Side-chain changes in a minibinder against a bacterial DUF4258 domain-containing protein

The target, a bacterial DUF4258 domain-containing protein, had this sequence: MKKEIIYTTHLQLRIKLRDIPYKLPQKICEEAEERYFDSKTNYSVAVDNIYYKGKIREMVVVYQETIDKIEIVTIHPLKIDEKLSKIKNRRWIKK

The starting design, a 91-residue minibinder, had this one: NNAELARRLRSILEGLTEKATDPATAESYYQRLIEELPAVDSKSARKKEILDRILDRASRVYAEKTGKFTGDADDDVSDDEDDALFAALAQ

Modelled complex:
Amino acid sequence: MKKEIIYTTHLQLRIKLRDIPYKLPQKICEEAEERYFDSKTNYSVAVDNIYYKGKIREMVVVYQETIDKIEIVTIHPLKIDEKLSKIKNRRWIKK
Amino acid sequence: NNAELARRLRSILEGLTEKATDPATAESYYQRLIEELPAVDSKSARKKEILDRILDRASRVYAEKTGKFTGDADDDVSDDEDDALFAALAQ
Repeated sequence: MKKEIIYTTHLQLRIKLRDIPYKLPQKICEEAEERYFDSKTNYSVAVDNIYYKGKIREMVVVYQETIDKIEIVTIHPLKIDEKLSKIKNRRWIKK
Repeated sequence: NNAELARRLRSILEGLTEKATDPATAESYYQRLIEELPAVDSKSARKKEILDRILDRASRVYAEKTGKFTGDADDDVSDDEDDALFAALAQ
């Protein structure tokens, strides 16, 4: 089922400042197989390996899904030990 | 010019940090900061990096004062970085 994808103002600023291709957050949000629910924030998380600035990087997309739309809030490169730490402390819960 | 931008952004961040005592006031300062950043000069990767770090600082303070998550508010950032960031932006 396809929902409308909306970029927040925060996301649009981040992709410009970080030189991230405009369509990349949507692509990750639509295609990533690795998904989590963040129990601290109640946002959803998609993680994908993408080619970014000359390297394969794990990229994190944070979004919120309602019945009729998906709102993408931010995108950032996965930080060292971030995934392990957030799973271990039960913040990121596998979907 | 860069010096004016640095002074305005610093004033907004200081207002958000030191003067916003309630969530509505914090929201107002944060929105002003967001409105100032879209004029980013795409020719300067260094300037964009500095502005991105300023946004990180602002997003963290905003989340602390409002309880609203912006996606990037989890990391600790030292107050000592602020002086260096705004000095670098002003050049």

The site centred on a helical stretch of the target, where Leu13 and Leu17 offered hydrophobic surface among Thr9, His10, Asp19 and the basic Arg14, Lys16 and Arg18. The binder's second and third helices lay against this stretch. A binder loop, acidic in its later part, reached further target residues, including Thr41, Tyr43, Thr74, Lys79 and Arg91.

All structures and binding effects described here were computed, not observed in experiments. Each round altered the template, meaning the best design so far, and was judged against it. The starting design was the first template.

Round 1 made the change Leu55Ala, and per the model, binding moved sharply downward. Leu55, on the binder's third helix, had nestled against the target's His10, Leu13 and Arg14. With alanine, the binder could not be placed reliably, so there were no new contacts to inspect. A methyl group was presumably too small to fill the space that leucine had occupied. The template kept its leucine.

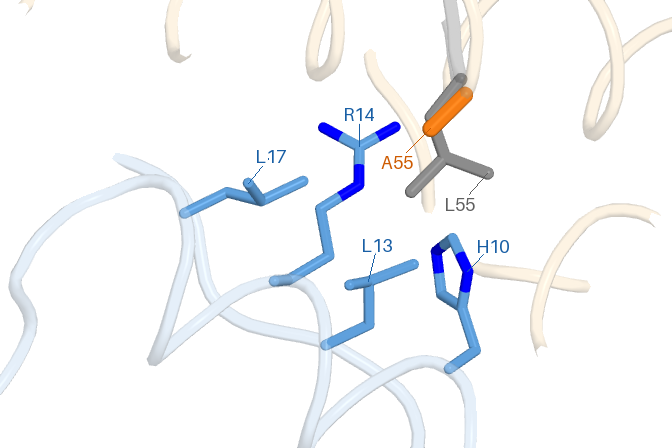
Leu55Ala, with the old side chain in gray, the new one in orange, and target residues His10, Leu13, Arg14 and Leu17 in blue. Each close-up shows one of several predicted models, with close polar atoms joined by dashes; some don't hold up in repeat predictions, and the text doesn't count them.

In round 2, Leu55His/Thr70Val probably impaired binding, going by the prediction, and was dropped. Histidine still lay against the target's His10 and Leu13 but lost Arg14. In the binder's loop, Thr70 had only grazed the target, whereas Val70 rested on His10 and made a backbone hydrogen bond to it. Elsewhere, the binder's Asp52 and Asp72 lost hydrogen bonds to the target's Arg14 and Thr74, respectively. A polar ring may have suited position 55 poorly, although the effects of the two changes could not be separated.

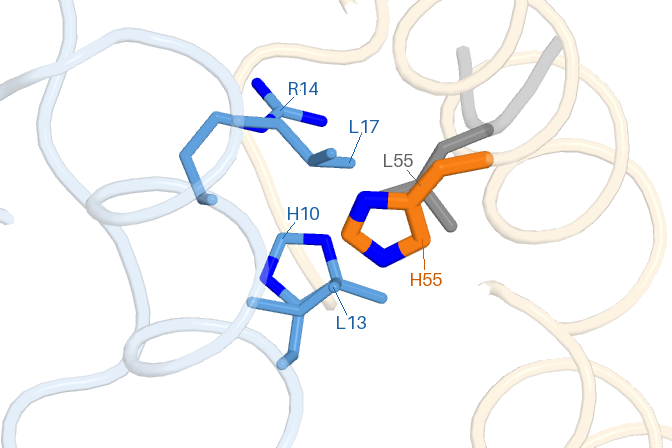
Leu55His beside target residues His10, Leu13, Arg14 and Leu17.

The Lys48Tyr/Asp56Trp variant of round 3 was predicted to bind less avidly than the template. Both changes removed charges from the third helix. Tyr48 kept the lysine's contact with the target's Leu17 but not its salt bridge to Asp19. Asp56 had paired with the target's Arg14 and Arg18, whereas Trp56 merely brushed Arg14. A new contact between the binder's Phe69 and the target's Val62 did not compensate. Aromatic bulk at these polar spots, or the combined loss of charges, may have been responsible. Neither change was kept.

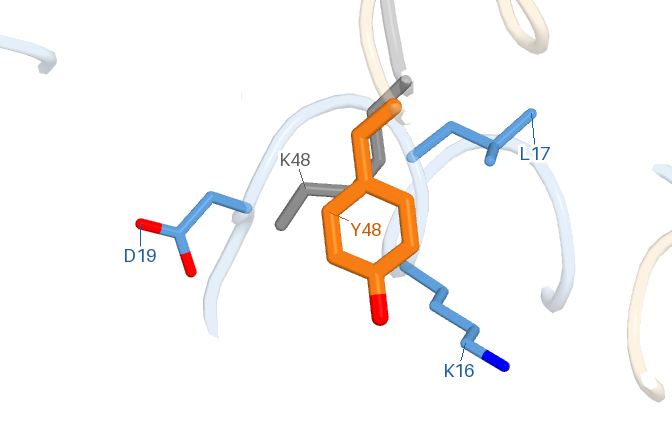
Lys48Tyr with target residues Lys16, Leu17 and Asp19.

Round 4 introduced Leu37Met/Phe69Pro, and computed affinity stood above that of the template. On the second helix, methionine leaned on the target's Leu13 as leucine had. In the loop, proline preserved the phenylalanine's contacts with the target's Thr41 and Tyr43 and added a backbone hydrogen bond to Tyr43, while the binder's Ala73 settled against the target's His76. Proline restricts the backbone and may have held the loop in a suitable shape, but neither change was tested alone. Both entered the template.

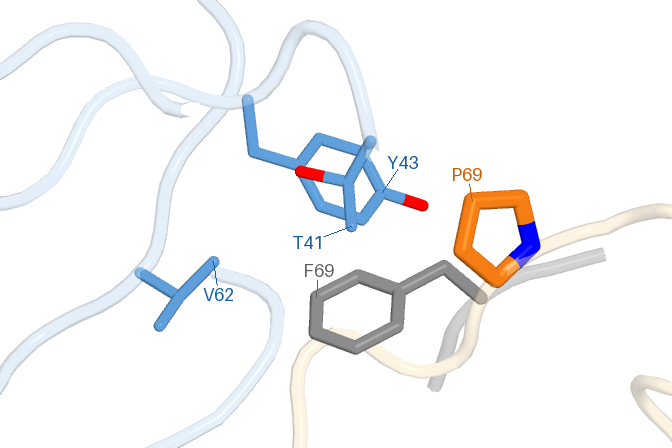
Phe69Pro with target residues Thr41, Tyr43 and Val62.

Round 5 tried Gly71Ile, which the prediction marked as a loser for binding. This loop glycine had skimmed the target's Tyr43, Val62, Thr74 and His76. Isoleucine made firmer contact, with the target's His10 and Val73, but the backbone hydrogen bond between the binder's Pro69 and the target's Tyr43 disappeared. Glycine allows conformations that a branched residue resists, so the new packing may have come at the expense of loop shape. Glycine stayed.

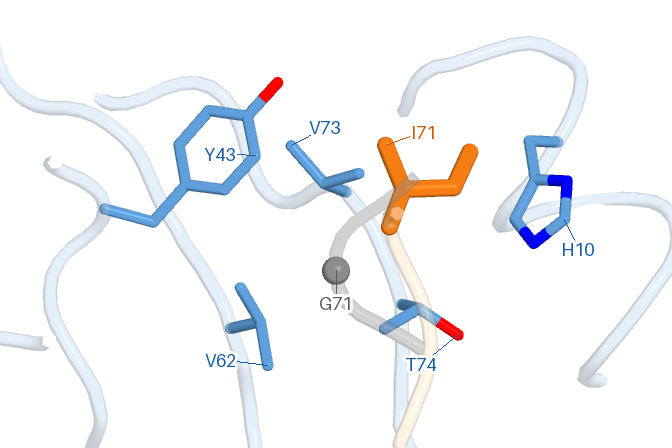
Gly71Ile among target residues His10, Tyr43, Val62, Val73 and Thr74.

When Pro38Ser went into the binder in round 6, predicted affinity rose. The proline, in the second helix, had made no lasting contact with the target. Ser38 formed a backbone hydrogen bond with the target's Lys16, as did the binder's nearby Val40. Proline lacks an amide hydrogen and often distorts helices, so replacing it plausibly let this segment settle toward the lysine. Ser38 joined Met37 and Pro69 in the template.

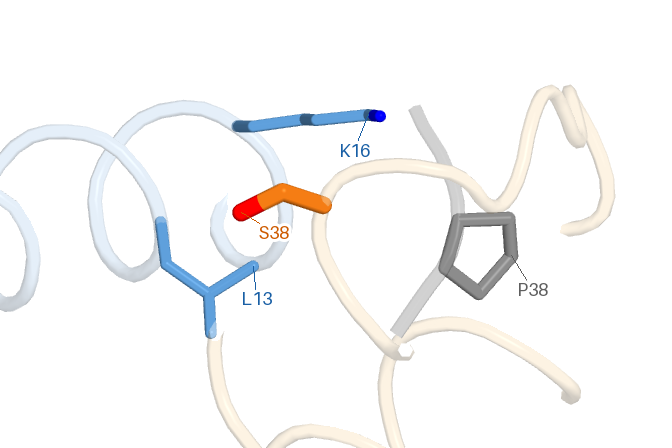
Pro38Ser with target residues Leu13 and Lys16.

After Asp75Glu in round 7, modelled binding moved neither up nor down. The loop aspartate had both lain against the target's Lys79 and formed a salt bridge with it, and the longer glutamate kept only the salt bridge. Either acid seemed able to reach the flexible lysine. As with every tie, the template stayed unchanged.

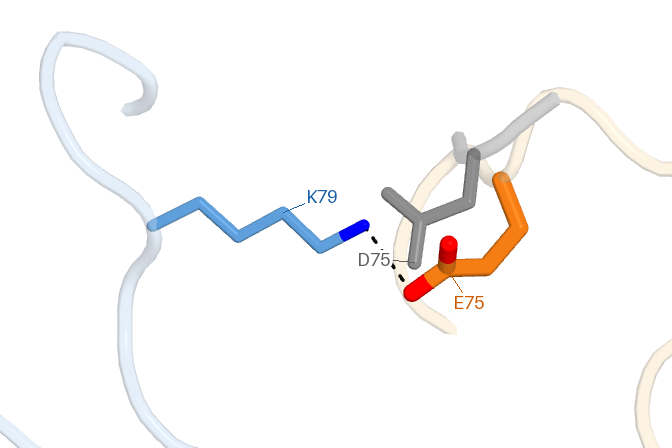
Asp75Glu beside target residue Lys79.

In round 8, Leu55Phe/Ala73Glu made no appreciable difference to predicted binding. Phenylalanine covered the same target residues as leucine: His10, Leu13 and Arg14. In the loop, Glu73 exchanged the alanine's packing against the target's His76 and Lys79 for a backbone hydrogen bond to Lys79, and the binder's Thr70 gained contact with the target's His10. Unless the two changes offset each other, position 55 appeared to accept another large hydrophobic side chain.

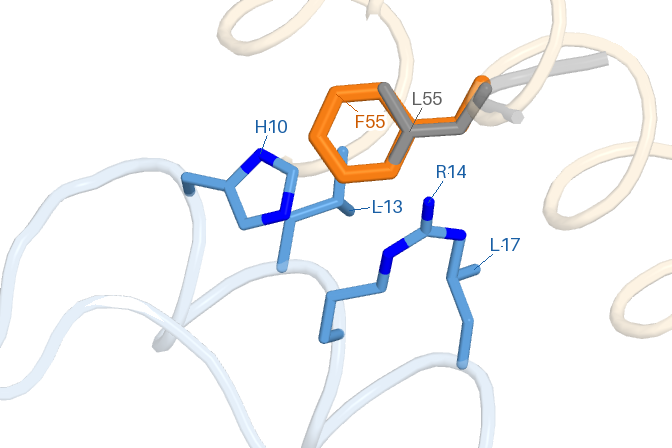
Leu55Phe with target residues His10, Leu13, Arg14 and Leu17.

The Asp72His variant of round 9 was expected to bind less avidly than the template and was set aside. In the template, this loop aspartate hydrogen-bonded to the target's His10 and Thr74 and formed a salt bridge with Arg14. Histidine retained only a glancing contact with Thr74, and the binder's Tyr30 also lost its hydrogen bond to the target's His10. The ring apparently could not fit into the polar network organised around the compact carboxylate.

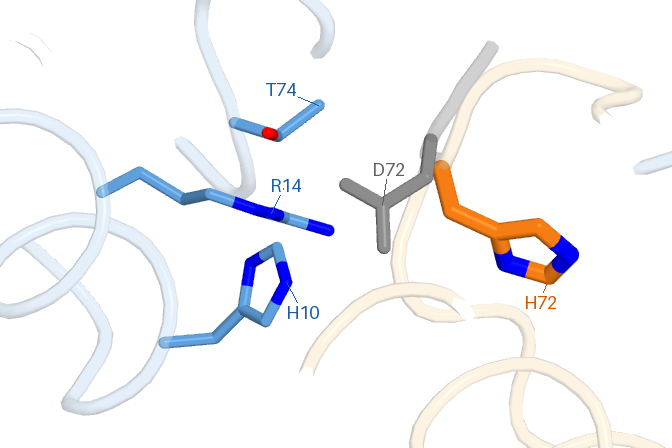
Asp72His with target residues His10, Arg14 and Thr74.

After Leu51Ile in round 10, computed affinity stood level with that of the template. From the third helix, both isomers rested against the target's Leu17, which suggested that this hydrophobic contact was insensitive to where the side chain branched.

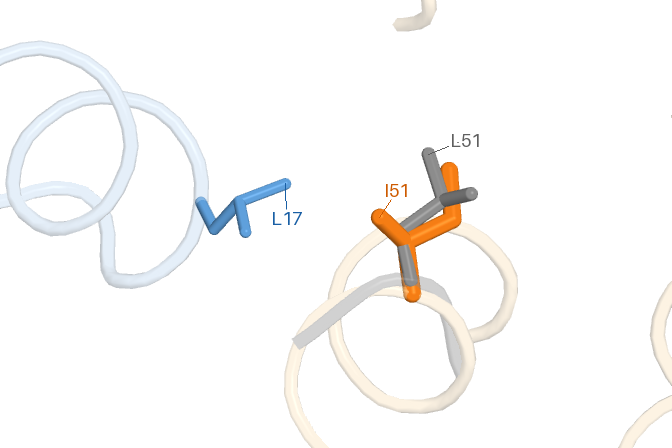
Leu51Ile beside target residue Leu17.

Round 11 tried Ile34Leu, which counted as neutral for predicted binding. Isoleucine, on the second helix, had spanned the target's Thr9, His10 and Leu13, while leucine reached only Thr9. The contacts did not explain why this narrower footprint carried no evident cost.

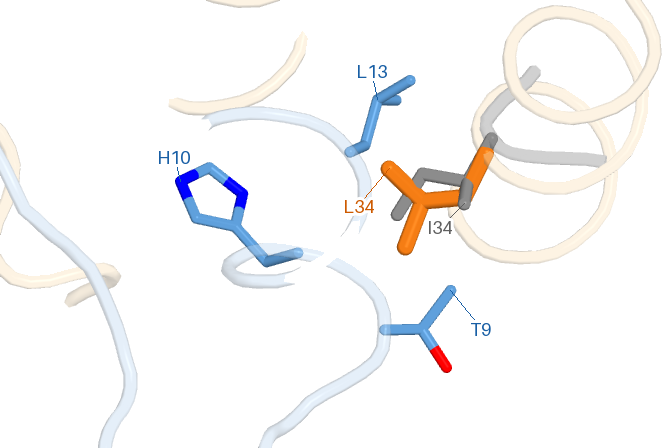
Ile34Leu with target residues Thr9, His10 and Leu13.

When round 12 put Lys48Leu into the binder, modelled affinity held. Leucine maintained contact with the target's Leu17 and gave up the salt bridge to Asp19. Exposed salt bridges often contribute little, because water solvates the separated charges well. This one looked dispensable, making its loss alone an unlikely explanation for round 3.

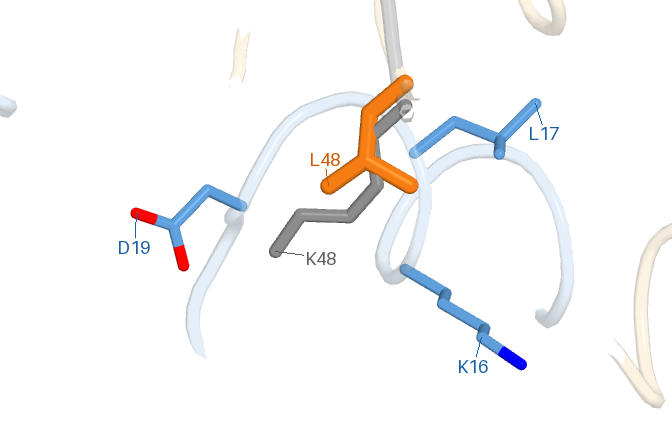
Lys48Leu with target residues Lys16, Leu17 and Asp19.

Round 13 made the change Asp80Ala, and per the model, binding stayed about where it was. Neither residue at this position in the binder's fourth helix engaged the target consistently, so there was probably little to gain or lose.

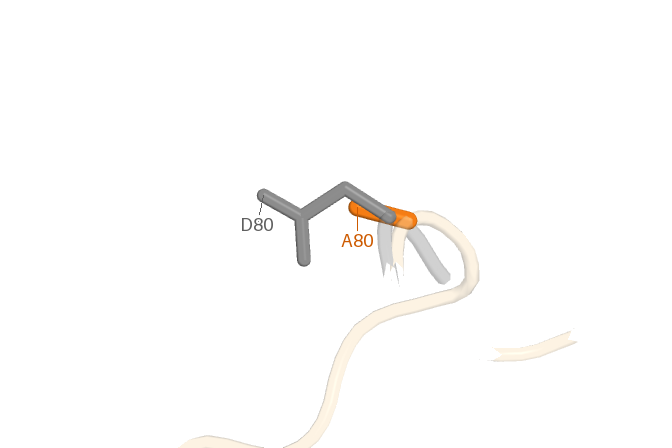
Asp80Ala, with no target residue close enough to be drawn.

In round 14, Ile34Met/Asp72Gln probably left binding much the same, according to the prediction. Methionine matched the isoleucine's contacts with the target's Thr9, His10 and Leu13. Glutamine kept the hydrogen bond to the target's Thr74 but lost the links to His10 and Arg14, and the binder's Tyr30 and Leu55 also let go of that histidine. The contrast with round 9 suggested that holding Thr74 mattered more than carrying a charge at position 72, though Met34 might have masked a cost.

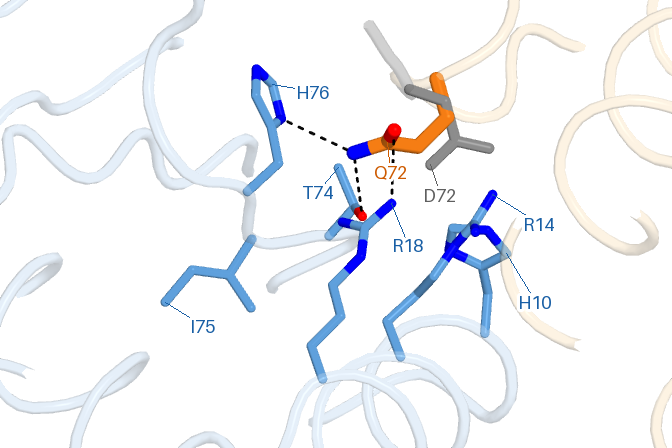
Asp72Gln among target residues His10, Arg14, Arg18, Thr74, Ile75 and His76.

The Ser38Met/Leu55Glu variant of round 15 was predicted to bind far less avidly than the template, and the binder shifted on the target. Glu55 left the leucine's seat at the target's His10 and Leu13, forming salt bridges with Arg14 and Arg18 and touching Leu17. Met38 lay against the target's Lys16, but the backbone hydrogen bonds from binder positions 38 and 40 were gone. The binder's Ile34 and Met37 both came off the target's Leu13, and fresh contacts made by its Met37, Asp52 and Thr70 did not make up the loss. Burying a charge is costly, so glutamate may have driven the shift, although Met38 could have shared the blame. Both changes were discarded.

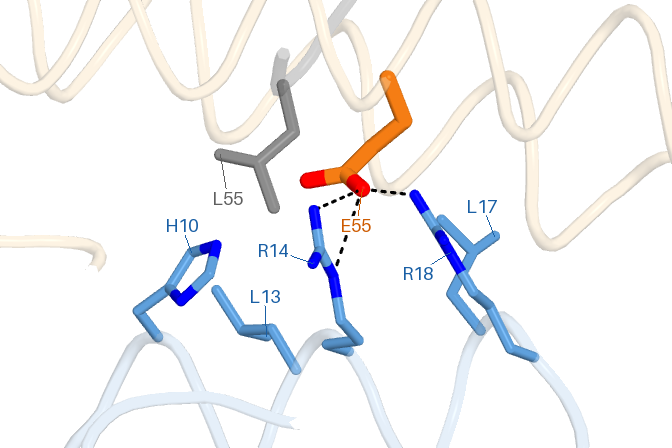
Leu55Glu with target residues His10, Leu13, Arg14, Leu17 and Arg18.

After Asp56Ser in round 16, predicted affinity stood about level with the template's. A hydrogen bond to the target's Arg14 replaced the salt bridges to Arg14 and Arg18, so a small polar residue seemed sufficient here. Hydrogen bonds from the binder's Tyr30 and Asp72 to the target's His10 and Thr74, respectively, also vanished. The Thr74 bond therefore did not look essential in itself, at least while position 72 remained aspartate.

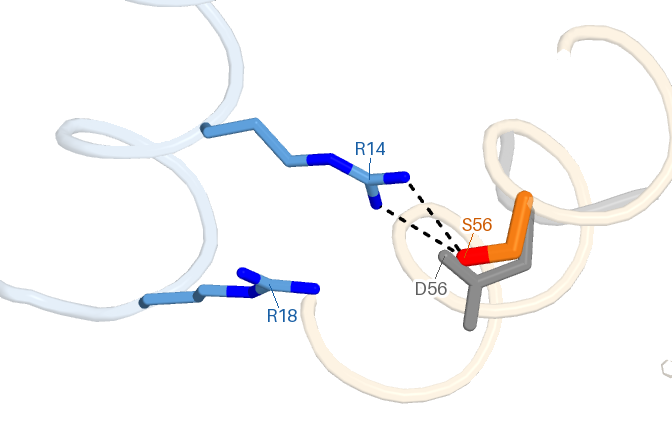
Asp56Ser with target residues Arg14 and Arg18.

The highest-ranked design in the series carried Leu37Met/Pro38Ser/Phe69Pro. It was predicted to bind far better than the starting design, with a confidently modelled interface, and had this sequence: NNAELARRLRSILEGLTEKATDPATAESYYQRLIEEMSAVDSKSARKKEILDRILDRASRVYAEKTGKPTGDADDDVSDDEDDALFAALAQ

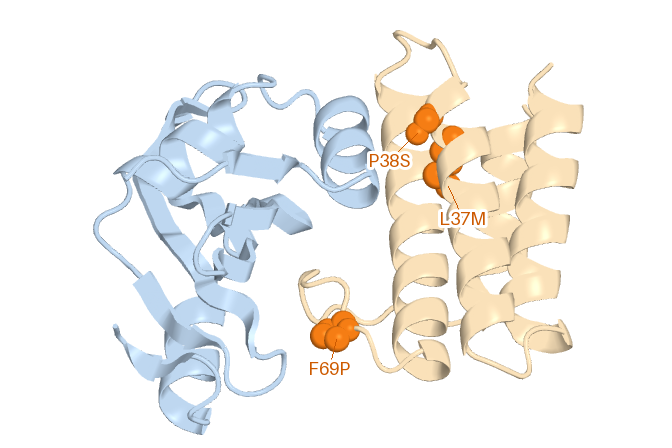
The whole final complex, with the target in pale blue, the binder in pale orange and the Leu37Met/Pro38Ser/Phe69Pro side chains as orange spheres.

Above all, the predictions favored a large hydrophobic side chain at binder position 55, seated against the target's His10, Leu13 and Arg14. Leucine served, as apparently did phenylalanine, whereas alanine and the paired changes containing histidine or glutamate fared poorly. Around this anchor, nonpolar surface at binder positions 34, 37, 48 and 51 covered the target's helix near Leu13 and Leu17, with some freedom of shape.

The predictions also favored backbone hydrogen bonds to the target's Lys16 and Tyr43. In the binder, these went with serine rather than proline at 38, proline at 69 (tested only with Met37), and glycine rather than isoleucine at 71. Acidic binder residues at 52, 56, 72, 74 and 75 complemented the target's arginines and Lys79, although 52 and 74 were never varied and several salt bridges seemed expendable. The computed results argued against histidine at 72, against aromatic residues at 48 and 56 together, and against gaining salt bridges at the price of the hydrophobic seat on the target's Leu13.